# Designing a minibinder against a JAB domain-containing protein

Our target was a JAB domain-containing protein.

Target sequence: MKLIDTPIKLNFLKLITRLSLLNNCEICGLGVKNSLFFLKNIAPDKKTGFLVDPIDYFGIFNKSKIDFCFHSHPEGSCNPSSMDIEMSQNALIDFLIFSVRDKKFSLYNPVREETIYFSI

Starting binder: MTVEEYLKEYIRKNGASHKLEATYKEDGSASVKLQIFNKDGEQIAFFLLPFKNREEAERFIKYLESDQ

The two are predicted to dock like this:
Amino acid sequence: MKLIDTPIKLNFLKLITRLSLLNNCEICGLGVKNSLFFLKNIAPDKKTGFLVDPIDYFGIFNKSKIDFCFHSHPEGSCNPSSMDIEMSQNALIDFLIFSVRDKKFSLYNPVREETIYFSI
Amino acid sequence: MTVEEYLKEYIRKNGASHKLEATYKEDGSASVKLQIFNKDGEQIAFFLLPFKNREEAERFIKYLESDQ
């Protein structure tokens, strides 16, 4: 697997990794240009899912092109769930998923309908 | 290490500047917006952090603004 073969900066991957390891719940957010946006997870069960507040999401979406959405799985693999795939396809936004358990990433591309797997 | 300790270290290592802004909601909860900027003034990270009340949000802000 090629490191740096993804469009996602190494510094972003490092920050997502560290914060995910320090939390006991799914973290989530957006990548936009040169910035990560770590947003509130408002899911009913934050250990098994994530939900971004629509107001926060559309505040960013209306002002900037979103490069990817990210979230962590505290206890599961980094495989995209059926819901992750559906949300990615509906938004046409890449989904980056980090597994705290496995310390691995996946990146789902909704246009190509492909997932790549990598570690840092 | 805690998330707060890590964020403080991250700001010191990677940020040329930062901004903190608190919002206090009618239900008594709070949120804190933390922005971190590089030397060119570009935002490199944005955190929207929830807190259960004003006291916890203010404690977090004071911690990040302290010299240690």
């Amino acid at each position: 697997m090629k490191l740096i073969d993804t469009p996602i900066k190494l510094n972003f991957l490092k920050l997502i990794t560290r914060l995910s390891l320090l939390n006991n719940c799914e973290i989530c957010g957006l990548g936009v240009k040169n910035s990560l946006f770590f947003l509130k997870n408002i899911a009913p069960d934050k250990k098994t899912g994530f939900l971004v507040d629509p107001i926060d999401y559309f505040g960013i979406f209306n002002k900037s092109k979103i490069d990817f959405c990210f979230h962590s799985h505290p206890e599961g693999s980094c495989n995209p769930s059926s819901m992750d795939i559906e949300m990615s396809q509906n938004a046409l936004i890449d989904f980056l998923i980090f597994s705290v358990r496995d310390k691995k990433f996946s990146l789902y591309n909704p246009v190509r309908e492909e997932t790549i797997y990598f570690s840092i | 290490m805690t998330v707060e300790e890590y964020l403080k270290e991250y700001i010191r290592k990677n940020g040329a500047s930062h901004k903190l802004e608190a919002t206090y909601k009618e239900d008594g909860s709070a949120s804190v917006k933390l922005q971190i900027f590089n030397k060119d003034g570009e935002q490199i990270a944005f955190f929207l952090l929830p807190f259960k009340n004003r006291e916890e949000a203010e404690r977090f802000i004071k911690y990040l603004e302290s010299d240690q």

Every structure and every shift in binding described here came from computation, and none was checked by experiment.

## 1. Tyr6 to Phe, Ser31 to Asp

We began with binder Tyr6, in the first helix, which lay against target Leu15, Arg18, Leu19 and Leu22, and binder Ser31, in the second strand, which had no lasting contact. Together, the mutations were predicted to boost binding, and this candidate became the parent, the design to build on.

Phe6 kept the same neighbours, while Asp31 formed a salt bridge with target Lys40. That charge pair plausibly helped, though neither mutation was tested alone.

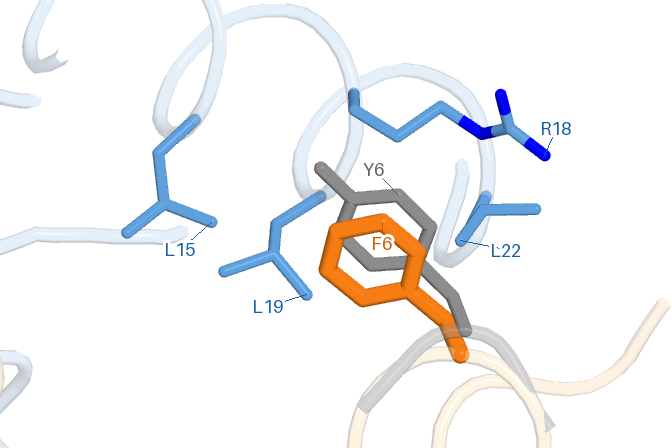
Binder Tyr6 (gray) to Phe (orange), with target Leu15, Arg18, Leu19 and Leu22 in blue. Each close-up shows one of several predicted models, with close polar atoms joined by dashes; the discussion ignores those that don't recur across predictions.

## 2. Tyr10 to Gln, Phe47 to Ile

The binder's helical Tyr10 rested on target Leu15, and its third-strand Phe47 on target Leu19 and Phe38. This pair was predicted to diminish binding sharply, so we kept the parent. No reliable bound arrangement emerged; losing both rings may have left too little cover for this hydrophobic patch.

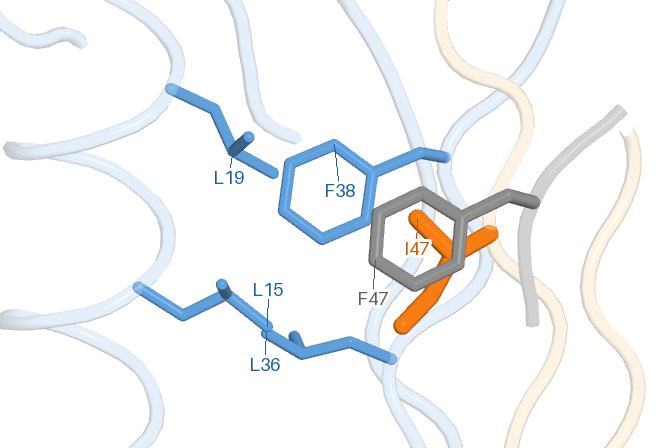
Binder Phe47 to Ile, with target Leu15, Leu19, Leu36 and Phe38.

## 3. Phe6 to Asp, Gln43 to Arg

Binder Phe6 covered the target helix, while Gln43, in a binder loop, hydrogen-bonded to target Ser35 and leaned on Phe37. Predicted binding was greatly diminished, and the candidate was dropped. Its placement was uncertain. A carboxylate among leucines seemed unfavorable, but either mutation could have been responsible.

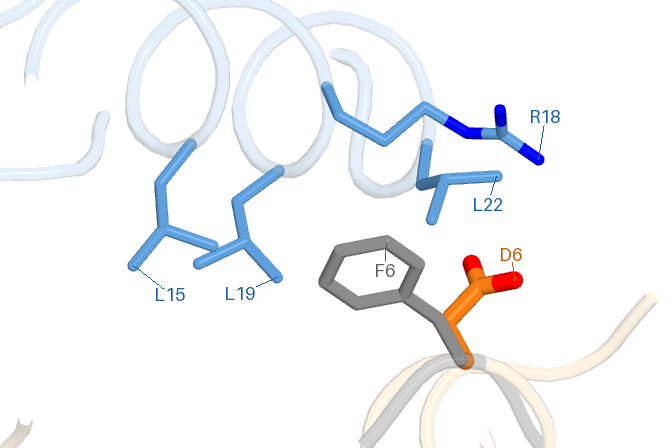
Binder Phe6 to Asp, overlaid on the parent's pose, with target Leu15, Arg18, Leu19 and Leu22.

## 4. Ile44 to Leu

Ile44, in the binder's third strand, only grazed target Asn34, Ser35 and Leu36. Leucine left predicted binding essentially unchanged, and the parent stayed. Leu44 made backbone hydrogen bonds with target Ser35 and Leu36. Such bonds need no particular side chain, which may explain the tolerance.

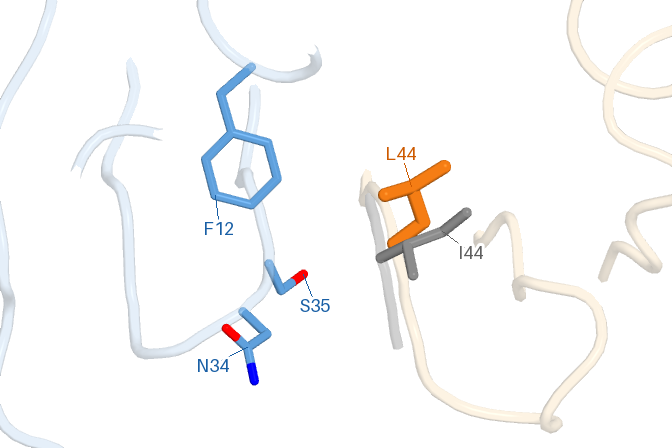
Binder Ile44 to Leu, with target Phe12, Asn34 and Ser35.

## 5. Phe6 to Glu

Here binder Phe6, seated on target Leu15, Arg18, Leu19 and Leu22, changed alone. Glutamate was predicted to diminish binding severely and was not kept. The binder had no dependable position on the target. Burying a charge among leucines probably cost more than nearby Arg18 could repay.

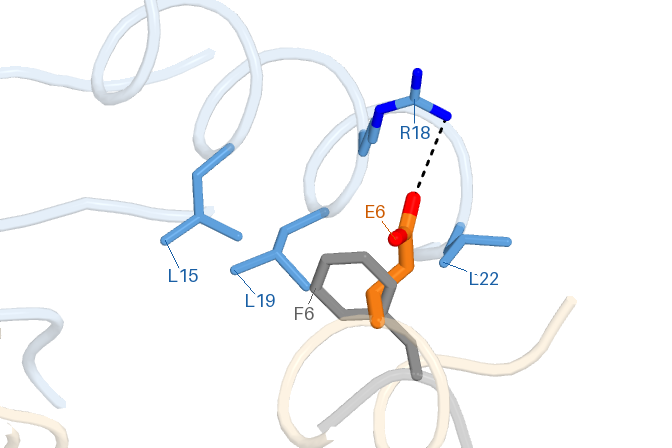
Binder Phe6 to Glu, facing target Leu15, Arg18, Leu19 and Leu22.

## 6. Asp31 to Glu, Phe47 to Leu

Binder Asp31 paired with target Lys40, and binder Phe47 spanned target Leu19 and Phe38. Both mutations were conservative. The prediction was for much diminished binding, so the parent remained.

Glu31 held the salt bridge but sat near the target's negative Asp56. Leu47 reached Phe38 but not Leu19, and binder Phe46 lost target Leu39. Thinner hydrophobic packing was a likely cause, perhaps alongside charge repulsion.

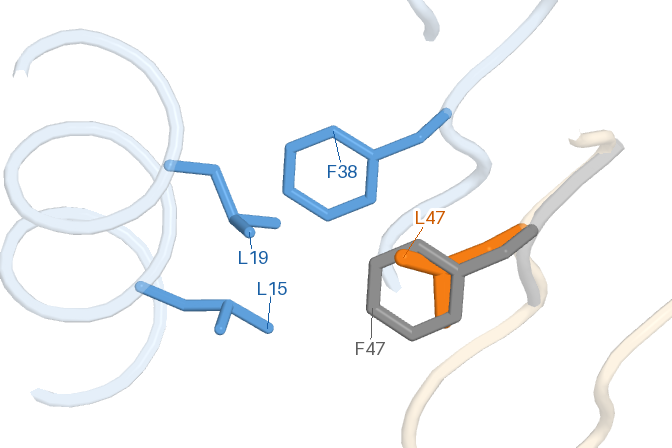
Binder Phe47 to Leu, with target Leu15, Leu19 and Phe38.

## 7. Ala45 to Glu, Phe47 to Gly

Along the binder's third strand, Ala45 made a backbone hydrogen bond to target Ser35, and Phe47 met target Leu19 and Phe38. We set this candidate aside, as it was predicted to diminish binding drastically. No trustworthy complex was found. Glycine removed the ring and could have loosened the strand, while glutamate brought charge toward a nonpolar surface.

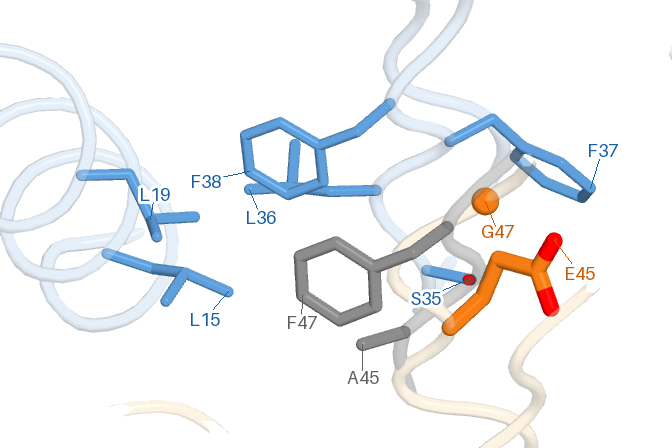
Binder Ala45 to Glu and Phe47 to Gly, overlaid on the parent's pose, with target Leu15, Leu19, Ser35 and Phe38.

## 8. Glu42 to Asn

What about binder Glu42, a loop residue that just brushed target Asn34? Asparagine was predicted to diminish binding greatly, and we retained glutamate. Asn42 had no persistent partner on the target. So small a change in contacts did not explain the result.

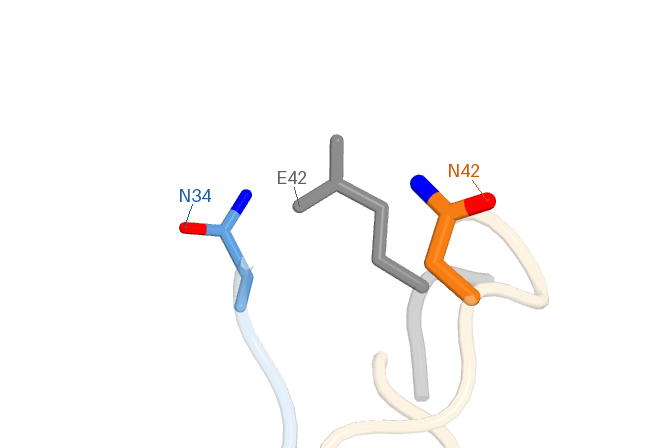
Binder Glu42 to Asn, near target Asn34.

## 9. Phe6 to Met, Glu42 to Met

Methionine replaced both binder Phe6, on the target helix, and binder Glu42, at the fringe by target Asn34. Computed binding diminished steeply, leaving the parent in place. The modelled complex was unreliable. A flexible chain may have substituted poorly for the ring, but replacing Glu42 alone had already been costly.

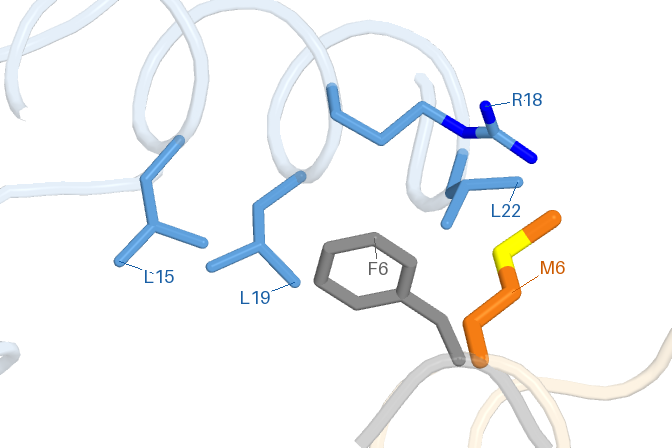
Binder Phe6 to Met, overlaid on the parent's pose, with target Leu15, Arg18, Leu19 and Leu22.

## 10. Gln43 to Arg

Next came binder Gln43 on its own, with its hydrogen bond to target Ser35 and its contact with Phe37. Arginine was predicted to diminish binding heavily and was discarded.

Arg43 still met Phe37, but the bond to Ser35 now involved backbone, and binder Leu48 lost touch with target Asp56. Glutamine's neutral amide may have fitted better. This also meant that candidate 3 could not be blamed on Asp6 alone.

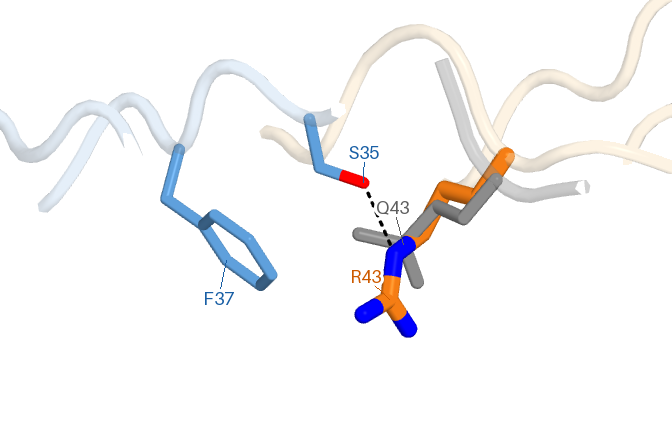
Binder Gln43 to Arg, with target Ser35 and Phe37.

## 11. Val3 to Thr, Glu4 to Pro

Near the start of the binder's first helix, Val3 sat against target Leu22, while Glu4 made no regular contact. These mutations were predicted to boost binding, and both entered the parent.

Thr3 merely skimmed target Leu19, Leu22 and Asn23, and Pro4 stayed off the interface, so the contacts offered no explanation. Proline often suits a helix's first turn, and might have steadied it.

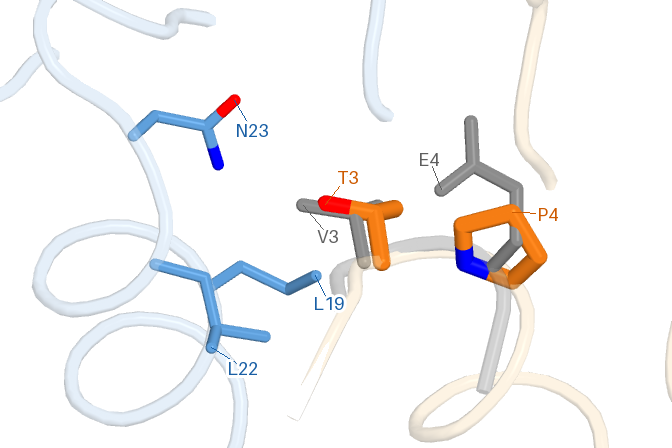
Binder Val3 to Thr and Glu4 to Pro, with target Leu19, Leu22 and Asn23.

## 12. Ala45 to Leu

Binder Ala45 contributed a backbone hydrogen bond to target Ser35. Enlarging it was predicted to diminish binding, so alanine stayed. Leu45 lost that bond but pressed against target Leu15 and Leu36, and binder Ile44 gained a backbone bond to Leu36. The bulk may have shifted the strand in a way the added contacts did not offset.

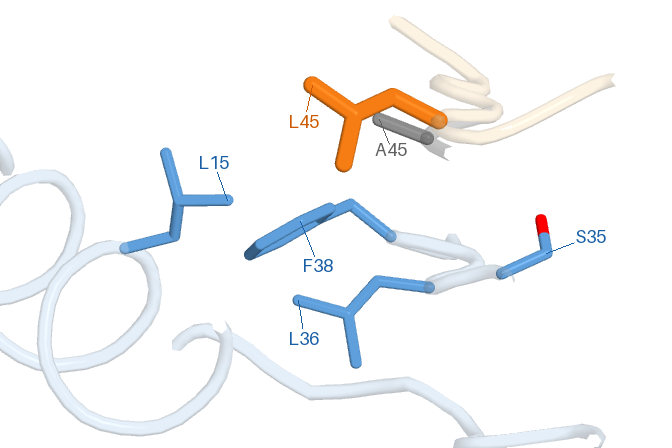
Binder Ala45 to Leu, with target Leu15, Ser35, Leu36 and Phe38.

## 13. Leu48 to Ser

Leu48, in the binder's third strand, paired its backbone with target Phe38 and lay against Leu39, Lys40 and Asp56. Serine was predicted to boost binding and gave us a new parent.

Ser48 preserved the Phe38 and Leu39 contacts and hydrogen-bonded to Lys40 and Asp56, while binder Ile44 picked up a backbone bond to target Leu36. A hydroxyl probably suited these charged neighbours better than a hydrocarbon did.

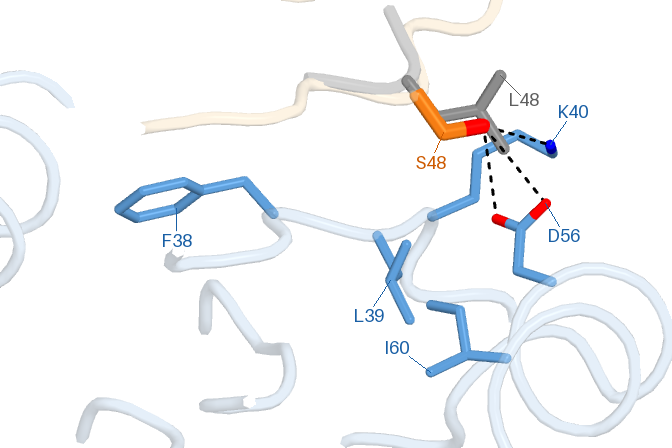
Binder Leu48 to Ser, with target Phe38, Leu39, Lys40 and Asp56.

## 14. Ala45 to Leu, Gln68 to Asn

Binder Ala45 still bonded to target Ser35, and Gln68, the binder's last residue, had no stable contact. Predicted binding held about level, and neither mutation was adopted. Leu45 again traded Ser35 for target Leu15 and Leu36. Either Ser48 or Asn68 might have softened the earlier penalty, but extra packing again brought no predicted gain.

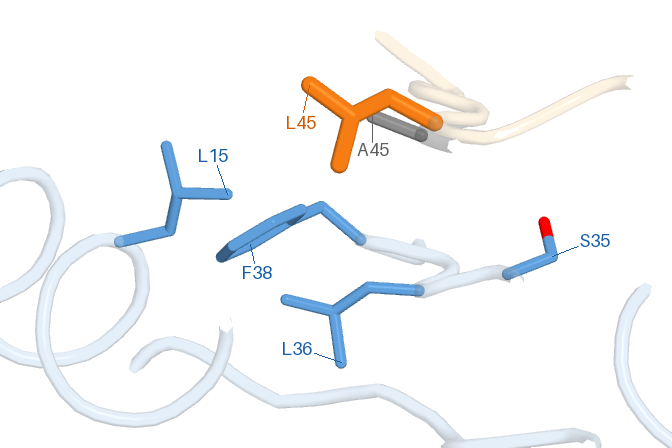
Binder Ala45 to Leu, beside target Leu15, Ser35, Leu36 and Phe38.

## 15. Thr3 to Val, Ser48 to Pro

Binder Thr3 lightly touched the target around Leu22, while binder Ser48 hydrogen-bonded to target Phe38, Lys40 and Asp56. The combination was predicted to diminish binding sharply, and the parent stood.

Val3 remained peripheral. Pro48 rested on Phe38 without any of those bonds, and binder Phe46 and Pro50 lost target Leu39 and Lys40, respectively. Proline, lacking both a backbone NH and a hydroxyl, was the likelier culprit, though it was not tested alone.

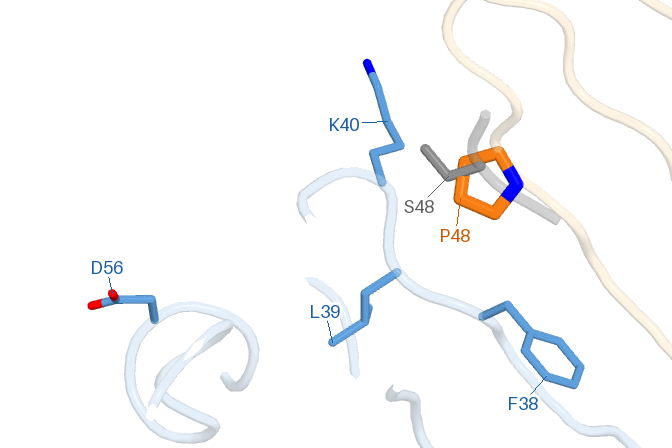
Binder Ser48 to Pro, with target Phe38, Leu39, Lys40 and Asp56.

## 16. Ile44 to Ser, Phe46 to Leu

Binder Ile44 paired backbones with target Leu36. Binder Phe46 did so with target Leu36 and Phe38, and also lay over Phe37 and Leu39. Binding was predicted to diminish, so we passed over this candidate.

The pairing survived, but Leu46 missed Leu39, and the bonds from binder Ala45 to target Ser35 and binder Ser48 to target Asp56 disappeared. Smaller side chains may have seated the strand less snugly.

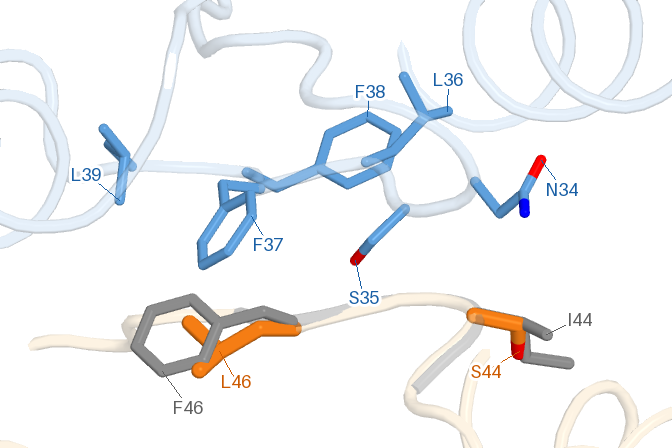
Binder Ile44 to Ser and Phe46 to Leu, along target Asn34 through Leu39.

## 17. Phe37 to Tyr

The binder's own Phe37, in its second strand, had no sustained contact with the target. Tyrosine made no appreciable difference to predicted binding and was not carried forward. It too stayed clear of the target, presumably leaving its hydroxyl nothing to engage there.

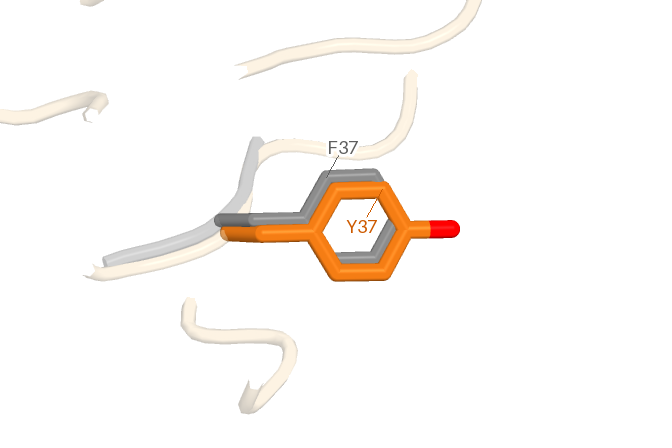
Binder Phe37 to Tyr, with no target residue close enough to draw.

## 18. Tyr10 to Leu

Binder Tyr10 reached from the first helix to target Leu15. With leucine, expected binding was about the same, and we kept the parent. Leu10 scarcely reached Leu15, and binder Ala45 lost its bond to target Ser35, suggesting that neither contact was essential.

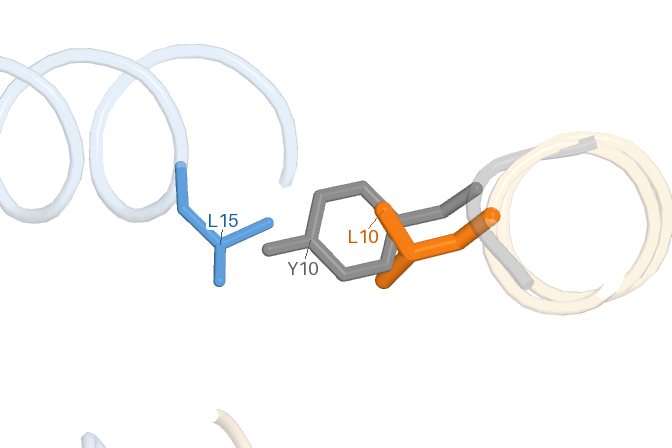
Binder Tyr10 to Leu, with target Leu15.

## What this target wanted

The best design was candidate 13, carrying Thr3, Pro4, Phe6, Asp31 and Ser48. Together these were predicted to boost binding greatly over the start, with a confidently modelled interface.

Final binder: MTTPEFLKEYIRKNGASHKLEATYKEDGSADVKLQIFNKDGEQIAFFSLPFKNREEAERFIKYLESDQ

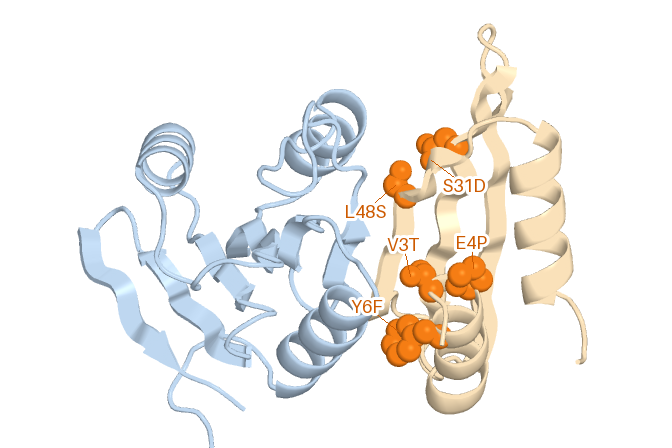
The final complex, with the target pale blue, the binder pale orange and side chains that differ from the start as orange spheres.

The predictions favored a binder strand, residues 44 to 48, pairing its backbone with target Leu36 and Phe38. Around it they favored aromatic rings on hydrophobic surfaces: binder Phe6 on the target's leucine-rich helix, binder Phe47 across target Leu19 and Phe38, and binder Phe46 over target Phe37 and Leu39. Much of that evidence came from paired mutations.

At the polar edges, they favored a small hydrogen-bonding serine at binder position 48 beside target Lys40 and Asp56, glutamine at 43 by target Ser35, and probably aspartate at 31 opposite Lys40. Binder Glu42 and the Thr3 and Pro4 pair were also preferred, for reasons the contacts did not reveal.

The changes to avoid, by these predictions, were negative charge at binder position 6, smaller side chains in place of those phenylalanines, arginine at 43 and proline within the pairing strand. Extra bulk at 45 offered no predicted benefit.